# Side-chain swaps in an antibody Fv against glycine cleavage system H protein

The target was bacterial glycine cleavage system H protein: MAEYRDDRYYVESHEWILTDGDTATVGISDFAQEELGDIVYVEADSVGESLEKGEIFGSVESVKVASDLFMPIDGEVLEFNEVLEEEPELINEDAYAAWIIKIKVSDPSQIDDLLDAEKYQEIAE

The starting Fv, with heavy (HC) and light (LC) chains each numbered sequentially, was: VH: QVQLQESGAGLVKPSETLSLTCGVAGGPISSYHWSWIRQPPGKGLEWIGEIFRNGKTSYNPSLKSRVTISVDTSKSQFSLKLSSVTAADTAVYYCARLGRPPTPDDAGNYWGQGTLVTVSS VL: DIQMTQSPSILSASVGDRVTITCRASQSIYNQLAWYQQKPGKAPTLVIYDATKLQSGVPSRFSGTESGTEFTLTISSLQPDDFATYYCQQSASSYATFGQGTKLEIK

Folding the sequences together gives this model.
Amino acid sequence: MAEYRDDRYYVESHEWILTDGDTATVGISDFAQEELGDIVYVEADSVGESLEKGEIFGSVESVKVASDLFMPIDGEVLEFNEVLEEEPELINEDAYAAWIIKIKVSDPSQIDDLLDAEKYQEIAE
Amino acid sequence: QVQLQESGAGLVKPSETLSLTCGVAGGPISSYHWSWIRQPPGKGLEWIGEIFRNGKTSYNPSLKSRVTISVDTSKSQFSLKLSSVTAADTAVYYCARLGRPPTPDDAGNYWGQGTLVTVSS
Amino acid sequence: DIQMTQSPSILSASVGDRVTITCRASQSIYNQLAWYQQKPGKAPTLVIYDATKLQSGVPSRFSGTESGTEFTLTISSLQPDDFATYYCQQSASSYATFGQGTKLEIK
Repeated sequence: MAEYRDDRYYVESHEWILTDGDTATVGISDFAQEELGDIVYVEADSVGESLEKGEIFGSVESVKVASDLFMPIDGEVLEFNEVLEEEPELINEDAYAAWIIKIKVSDPSQIDDLLDAEKYQEIAE
Repeated sequence: QVQLQESGAGLVKPSETLSLTCGVAGGPISSYHWSWIRQPPGKGLEWIGEIFRNGKTSYNPSLKSRVTISVDTSKSQFSLKLSSVTAADTAVYYCARLGRPPTPDDAGNYWGQGTLVTVSS
Repeated sequence: DIQMTQSPSILSASVGDRVTITCRASQSIYNQLAWYQQKPGKAPTLVIYDATKLQSGVPSRFSGTESGTEFTLTISSLQPDDFATYYCQQSASSYATFGQGTKLEIK
């Protein structure tokens, strides 16, 4: 059974966003990493770019499939988690600890439109 | 320059409720996670819990049944209640914004000065 | 529950020494570890965040490393101001956990 965390918000494409003030981290849910299977590659070539909600910021590849990663809200991509270049399987170990990018949030009110853990669980399972 | 200040009764009787308030000055309260940490005399730090910006909370499993953290945005304050206290709850209590994720100008880490609460008859 | 095991409990050292303090996590916490310094009667202050990043205003003699579930805080040349108690803290789970602390004492 997949884990869901109450401290963050989710989108239908299975990214989570954890905010504190006007910065945030973004990753994929525990449900998503279970569905993908063993993750072998993660990239985010978008560092330094300002992206809109729904734009692709990177990609994840498993032994089964490759999937695009979508911005949960508007923001400037500040950092890619470089450990994931060598150890992408950390996402399988703990998807919520293994953040993929850090962003600068341009409009924090966008978070109010996102799914909390309970609503996300309803769409995932 | 965010500043945090604990306030509340310094003496609490056994079996009663410990109640503290943290005033937040110099910055907003509603967009952040807020934490309580305690330190028994001569001992290490113990994380009590935090309240997230969405109003949900996470608590130390060993304290979970007795802890309530809440926010009053109109007063720029957040609070701790710990029920059914014993002498083991005697500690210095800190409020904090522990910050996650940190920013370059603000690692998101601010602590109050701490307040001693003694549980004694 | 994520357990943080910090060692040693007490470390005696002299000014100028290189010292290393270790924290081990019971499971992967990734880079979600912070190091705090605490002087008697004062609140803790942040030294290292994201396992390896130096907090603004902290002297460059402090550094952090990570390898798997093992994290270290190193002071390359100990100064009188560095005698304090140090704590690691994980923030990878929905609750945080502090290590039990290392008291760094003058020899």

Every structure and binding outcome described here was predicted by computation rather than measured.

## 1. HC F52G + LC Q32L

HC Phe52, in CDR-H2, rested against target Asp6 and Asp7, while LC Gln32, in CDR-L1, hydrogen-bonded to the backbone of target Ala97. The predicted effect of swapping both was a large reduction in target engagement.

The mutant could not be placed reliably, leaving its contacts unknown. Losing either the ring or the amide could have been responsible. The starting design remained the parent sequence, the best so far and the basis for the next mutant.

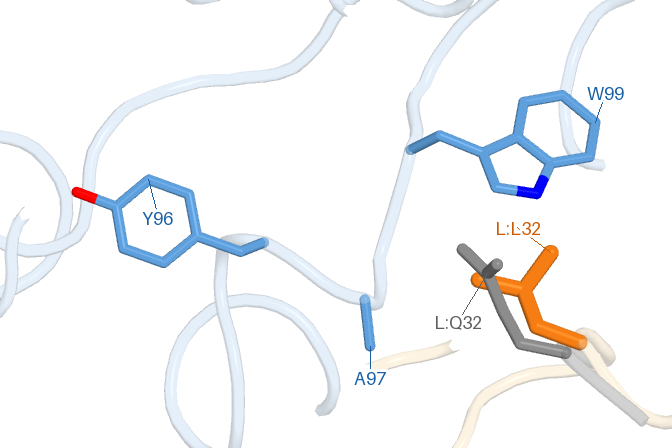
LC Q32L overlaid on the parent's pose, with the old side chain gray, the new one orange and target Tyr96, Ala97 and Trp99 blue. Throughout, dashed lines are the polar contacts of just the one model drawn; a bond that most other predictions lack is treated as absent in the text.

## 2. HC P102L + LC S93Y

HC Pro102, in CDR-H3, only grazed target Thr23 and Lys102, as LC Ser93, in CDR-L3, did target Arg5. This mutant's modelled engagement faded sharply.

Again no dependable pose emerged. Such faint contacts did not explain the loss, although proline may have held its loop in shape. Neither swap was kept.

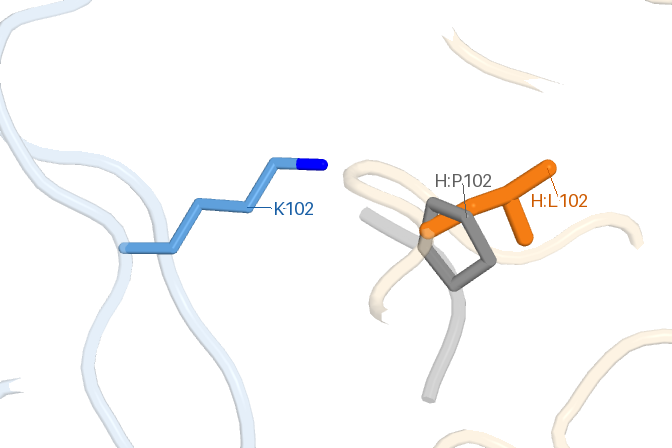
HC P102L beside target Lys102.

## 3. HC S31I + R53N

HC Ser31, in CDR-H1, shared a backbone-to-backbone hydrogen bond with target Gly21. HC Arg53, in CDR-H2, brushed several target residues, including Tyr9, Thr19 and Pro108. The mutant was predicted to gain a great deal of affinity.

HC Ile31 retained the bond and added packing against target Gly21, while HC Asn53 hydrogen-bonded to both backbone and side chain of target Thr19. HC Thr103 lost its packing on target Thr23. A short amide plausibly suited the Thr19 strand better than a long arginine, although either swap could have driven the gain. This mutant became the parent sequence.

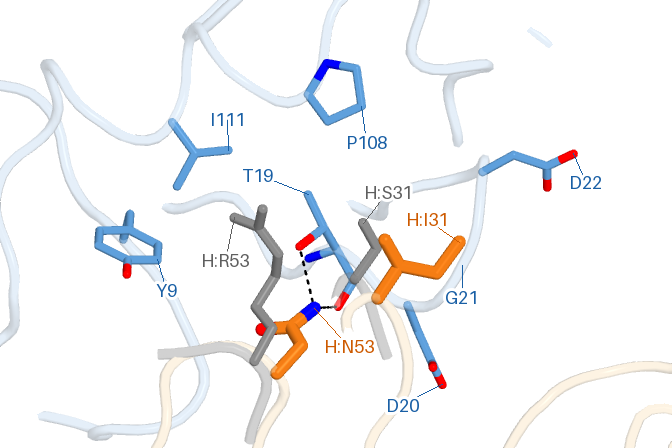
HC S31I + R53N near target Tyr9, Thr19, Gly21 and Pro108.

## 4. HC I31L + LC S94I

HC Ile31 lay against target Gly21, and LC Ser94, in CDR-L3, scarcely reached target Arg5. Judging by the prediction, this pair of swaps was a gain for binding.

HC Leu31 kept the backbone bond to target Gly21 but not the packing, and LC Ile94 settled against target Arg5. The larger side chain may have covered the arginine's aliphatic stem, but its contribution was not isolated. Both swaps were carried forward.

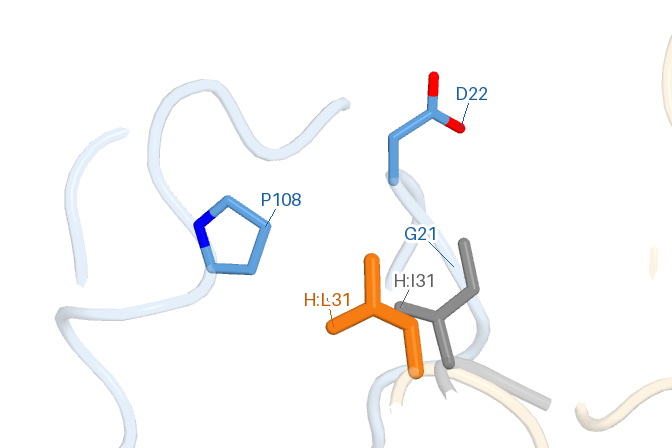
HC I31L with target Gly21, Asp22 and Pro108.

## 5. LC D50F + A92P

LC Asp50, in CDR-L2, formed a salt bridge with target Lys102, and the backbone of LC Ala92, in CDR-L3, hydrogen-bonded to target Arg5. With both swaps introduced, binding was expected to stay about the same.

Both interactions disappeared: LC Phe50 merely skimmed target Trp99, and LC Pro92 target Arg5. The two polar links apparently contributed little net stability, perhaps because water competed for them. The parent sequence was retained.

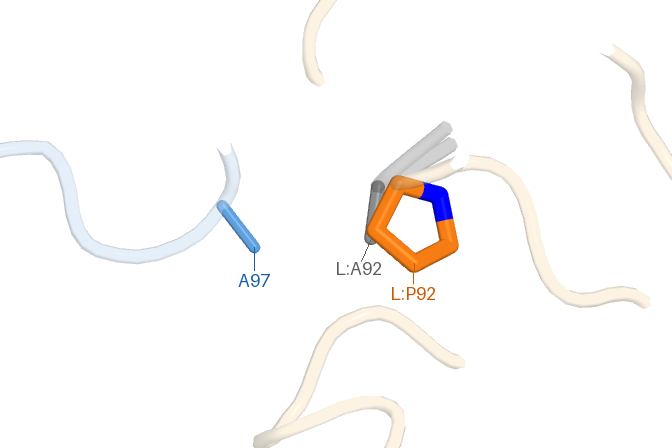
LC A92P beside target Ala97.

## 6. HC P101V

HC Pro101, in CDR-H3, sat against Thr25 on a target strand. The computed effect of this single swap was improved engagement relative to the parent sequence.

HC Val101 packed against target Asp20, Thr23, Ala24, Thr25 and Lys102, and its backbone hydrogen-bonded to Asp20. Neighbouring HC Arg100 gained packing on target Asp20 but approached the like-charged target Arg8, while LC Ile94 eased away from target Arg5. Replacing the proline ring with a branched side chain probably let the loop fit the strands more closely. The swap was kept.

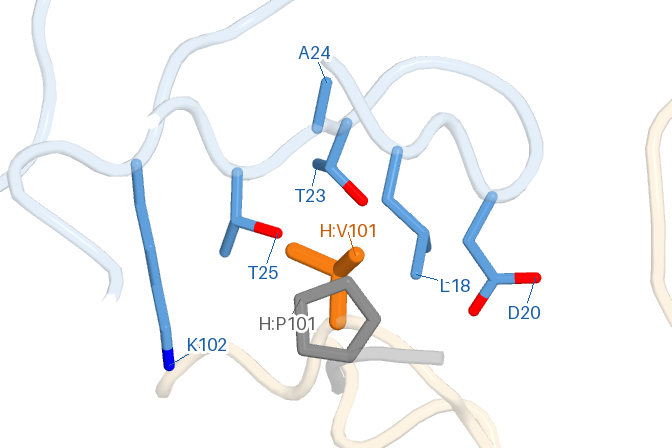
HC P101V among target Leu18, Asp20, Thr23, Ala24, Thr25 and Lys102.

## 7. HC Y32H

HC Tyr32, in CDR-H1, leaned on target Asp20 and Gly21. The histidine mutant's predicted engagement remained steady.

HC His32 traded that packing for a hydrogen bond to target Asp20, while HC Val101 lost its backbone bond to the same residue. The changes may have cancelled out, and the swap was set aside.

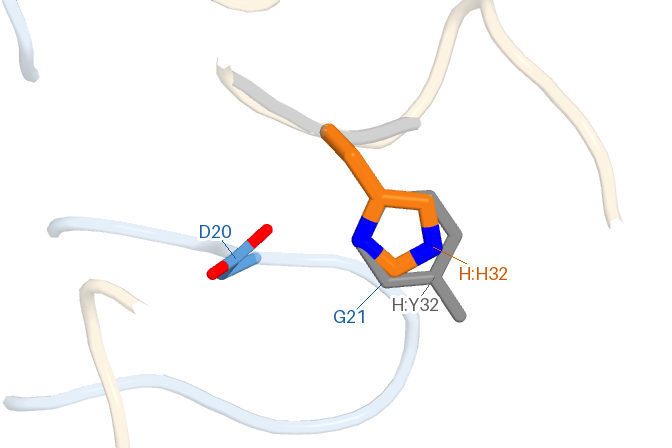
HC Y32H with target Asp20 and Gly21.

## 8. HC R100T + LC I94S

HC Arg100, in CDR-H3, formed a salt bridge with target Asp7, packed against Leu18 and Asp20, and lay near Arg8. LC Ile94 lightly touched target Arg5 and Asp7. The mutant was predicted to lose affinity.

HC Thr100 preserved only the packing and a backbone bond to target Asp20, and LC Ser94 made no lasting contact. HC Phe52 also lost its packing on target Asp6, and HC Lys56 its salt bridge to target Asp116. Removing a positive charge from this acidic patch was a plausible cause, though reverting LC position 94 may have contributed. Both swaps were dropped.

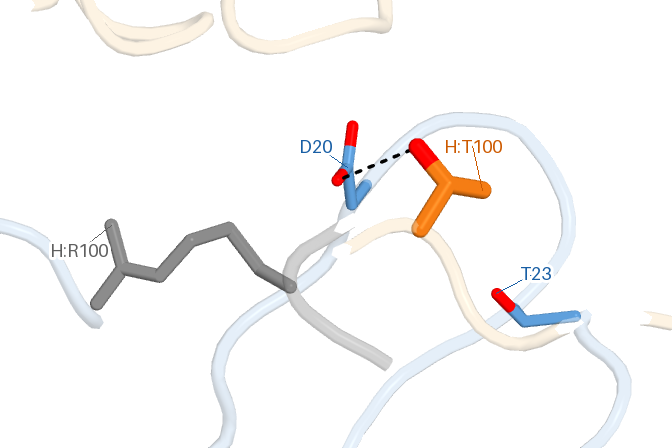
HC R100T near target Asp20 and Thr23, with the parent overlaid on the mutant's pose.

## 9. LC Y30S + S93E

LC Tyr30, in CDR-L1, covered target Leu90, Ala97 and Ala98, while LC Ser93 hardly met target Arg5. As modelled, the swaps made no real difference to binding.

LC Ser30 packed only against target Ala97, and LC Glu93 stayed marginal. New hydrogen bonds joined LC Ser28 to the target's own Glu93 and LC Asn31 to target Asn81. These perhaps offset the missing ring and a lost salt bridge between HC Lys56 and target Asp116. The parent sequence stood.

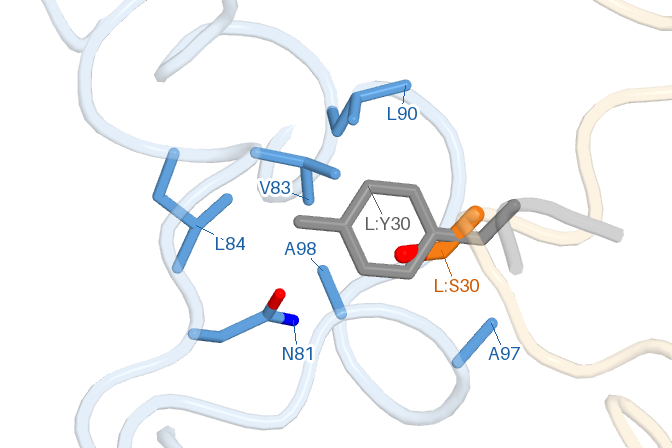
LC Y30S near target Asn81, Leu90, Ala97 and Ala98.

## 10. HC G99K

HC Gly99, in CDR-H3, made only glancing contact with target Asp20. With lysine introduced there, binding was predicted to stay about the same.

HC Lys99 packed against target Asp20, formed a salt bridge with it and hydrogen-bonded to its backbone. However, HC Tyr32 lost its packing there, and target Asp6 lost both HC Phe52 and its salt bridge to HC Lys56. The lysine seemed to exchange old contacts for new ones, and it was not adopted.

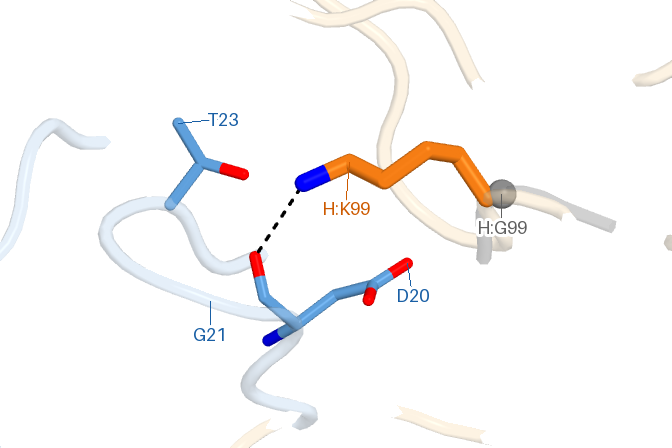
HC G99K with target Asp20, Gly21 and Thr23.

## 11. HC F52R + K56R

In CDR-H2, HC Phe52 lay across target Asp6 and Asp7, while HC Lys56 formed salt bridges with target Asp6 and Asp116. The mutant's computed engagement fell steeply.

HC Arg52 paired with target Asp6 and packed against Asp7, and HC Arg56 paired with target Asp6 and Glu118. These complementary charges did not explain the loss. The aromatic ring may have fitted better, or two arginines may have crowded one aspartate. The parent sequence was unchanged.

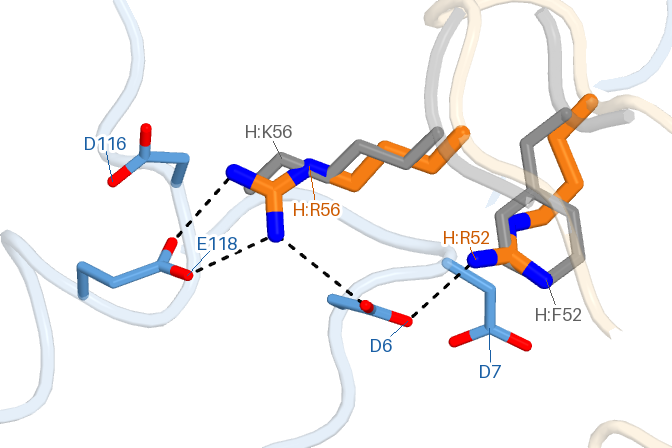
HC F52R + K56R with target Asp6, Asp7, Asp116 and Glu118.

## 12. HC F52H + V101Q

HC Phe52 contacted target Asp6 and Asp7, and HC Val101 nestled among target Asp20, Thr23, Ala24, Thr25 and Lys102. The mutant was expected to lose much of the parent's affinity.

HC His52 retained only target Asp7. HC Gln101 gained hydrogen bonds to target Thr25 and the Leu18 backbone but no longer packed against Lys102. Burying more polar groups may have cost more than the new bonds repaid, though neither swap was tested alone. Both were discarded.

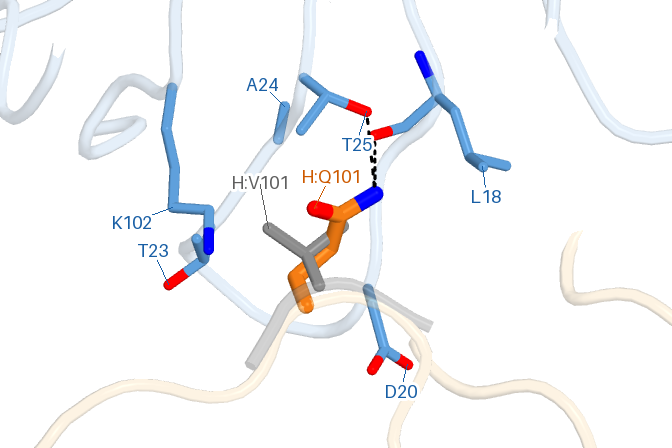
HC V101Q among target Leu18, Asp20, Thr23, Ala24, Thr25 and Lys102.

## 13. HC H33Y + LC A92Y

HC His33, in CDR-H1, hydrogen-bonded to the backbone of target Thr19 and rested on Asp20. LC Ala92 made its backbone bond to target Arg5. With both tyrosines introduced, binding was predicted to weaken greatly.

HC Tyr33 bonded instead to the backbone of target Asp7, while LC Tyr92 bonded to target Asp94 and packed against Ala97. HC Phe52 lost its packing, and HC Asn53 its bond to the target Thr19 backbone. The added bulk of either tyrosine may have displaced this heavy-chain cluster. Neither was carried forward.

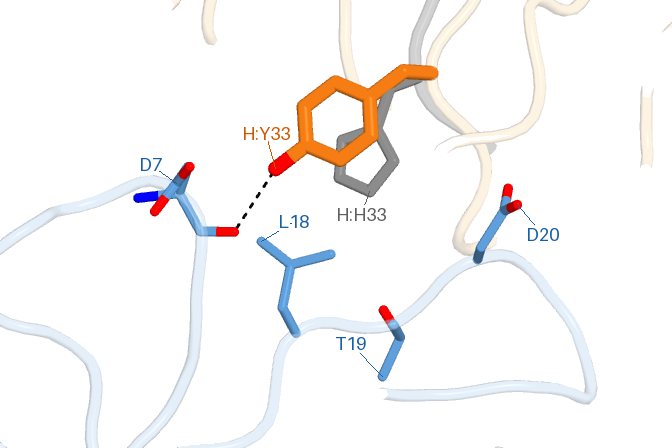
HC H33Y with target Asp7, Leu18, Thr19 and Asp20.

## 14. HC V101I

HC Val101 occupied the surface formed by target Asp20, Thr23, Ala24, Thr25 and Lys102. The isoleucine mutant was predicted to keep roughly the affinity of the parent sequence.

HC Ile101 held those contacts and also reached target Leu18 and Thr19, while HC Thr103 slipped off target Thr23. The site evidently accepted either β-branched hydrophobic residue, and valine was retained.

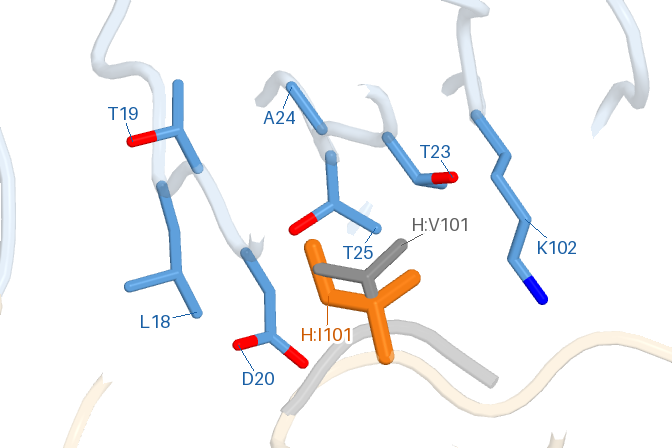
HC V101I among target Leu18, Thr19, Asp20, Thr23, Thr25 and Lys102.

## What the predictions favored

The best design was mutant 6, which carried HC S31L + R53N + P101V and LC S94I and was predicted to bind far better than the start.

Its sequence was: VH: QVQLQESGAGLVKPSETLSLTCGVAGGPISLYHWSWIRQPPGKGLEWIGEIFNNGKTSYNPSLKSRVTISVDTSKSQFSLKLSSVTAADTAVYYCARLGRVPTPDDAGNYWGQGTLVTVSS VL: DIQMTQSPSILSASVGDRVTITCRASQSIYNQLAWYQQKPGKAPTLVIYDATKLQSGVPSRFSGTESGTEFTLTISSLQPDDFATYYCQQSASIYATFGQGTKLEIK

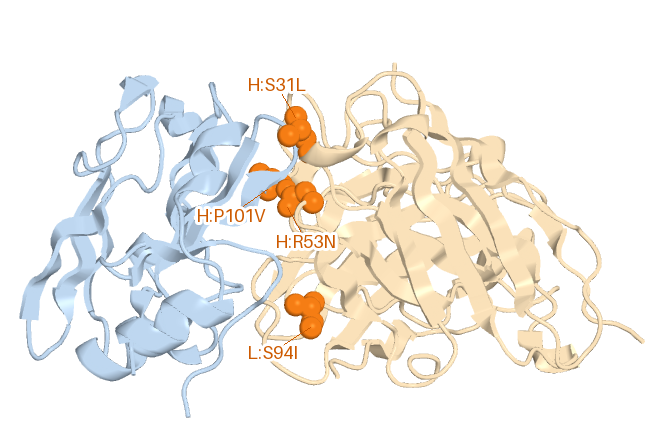
The final complex, with the target pale blue, the binder pale orange and side chains differing from the start as orange spheres.

The heavy chain carried most of the modelled interface. Along target Leu18 to Thr25, the predictions favored valine or isoleucine at HC 101, with HC His33 and Asn53 hydrogen-bonding to target Thr19 and an aliphatic residue at HC 31 beside target Gly21. At target Asp6 and Asp7, they favored the ring of HC Phe52 flanked by the positive charges of HC Lys56 and Arg100. Apart from HC 101, these preferences were inferred from paired swaps.

The light chain tolerated serine at 30, phenylalanine at 50 and proline at 92, whereas LC Gln32 and HC Pro102 appeared safer left alone. The predictions argued against replacing HC Phe52, removing the charge at HC 100, or placing tyrosines together at HC 33 and LC 92. Added salt bridges and hydrogen bonds brought no predicted advantage when existing packing on target Asp6 or Asp20 was lost.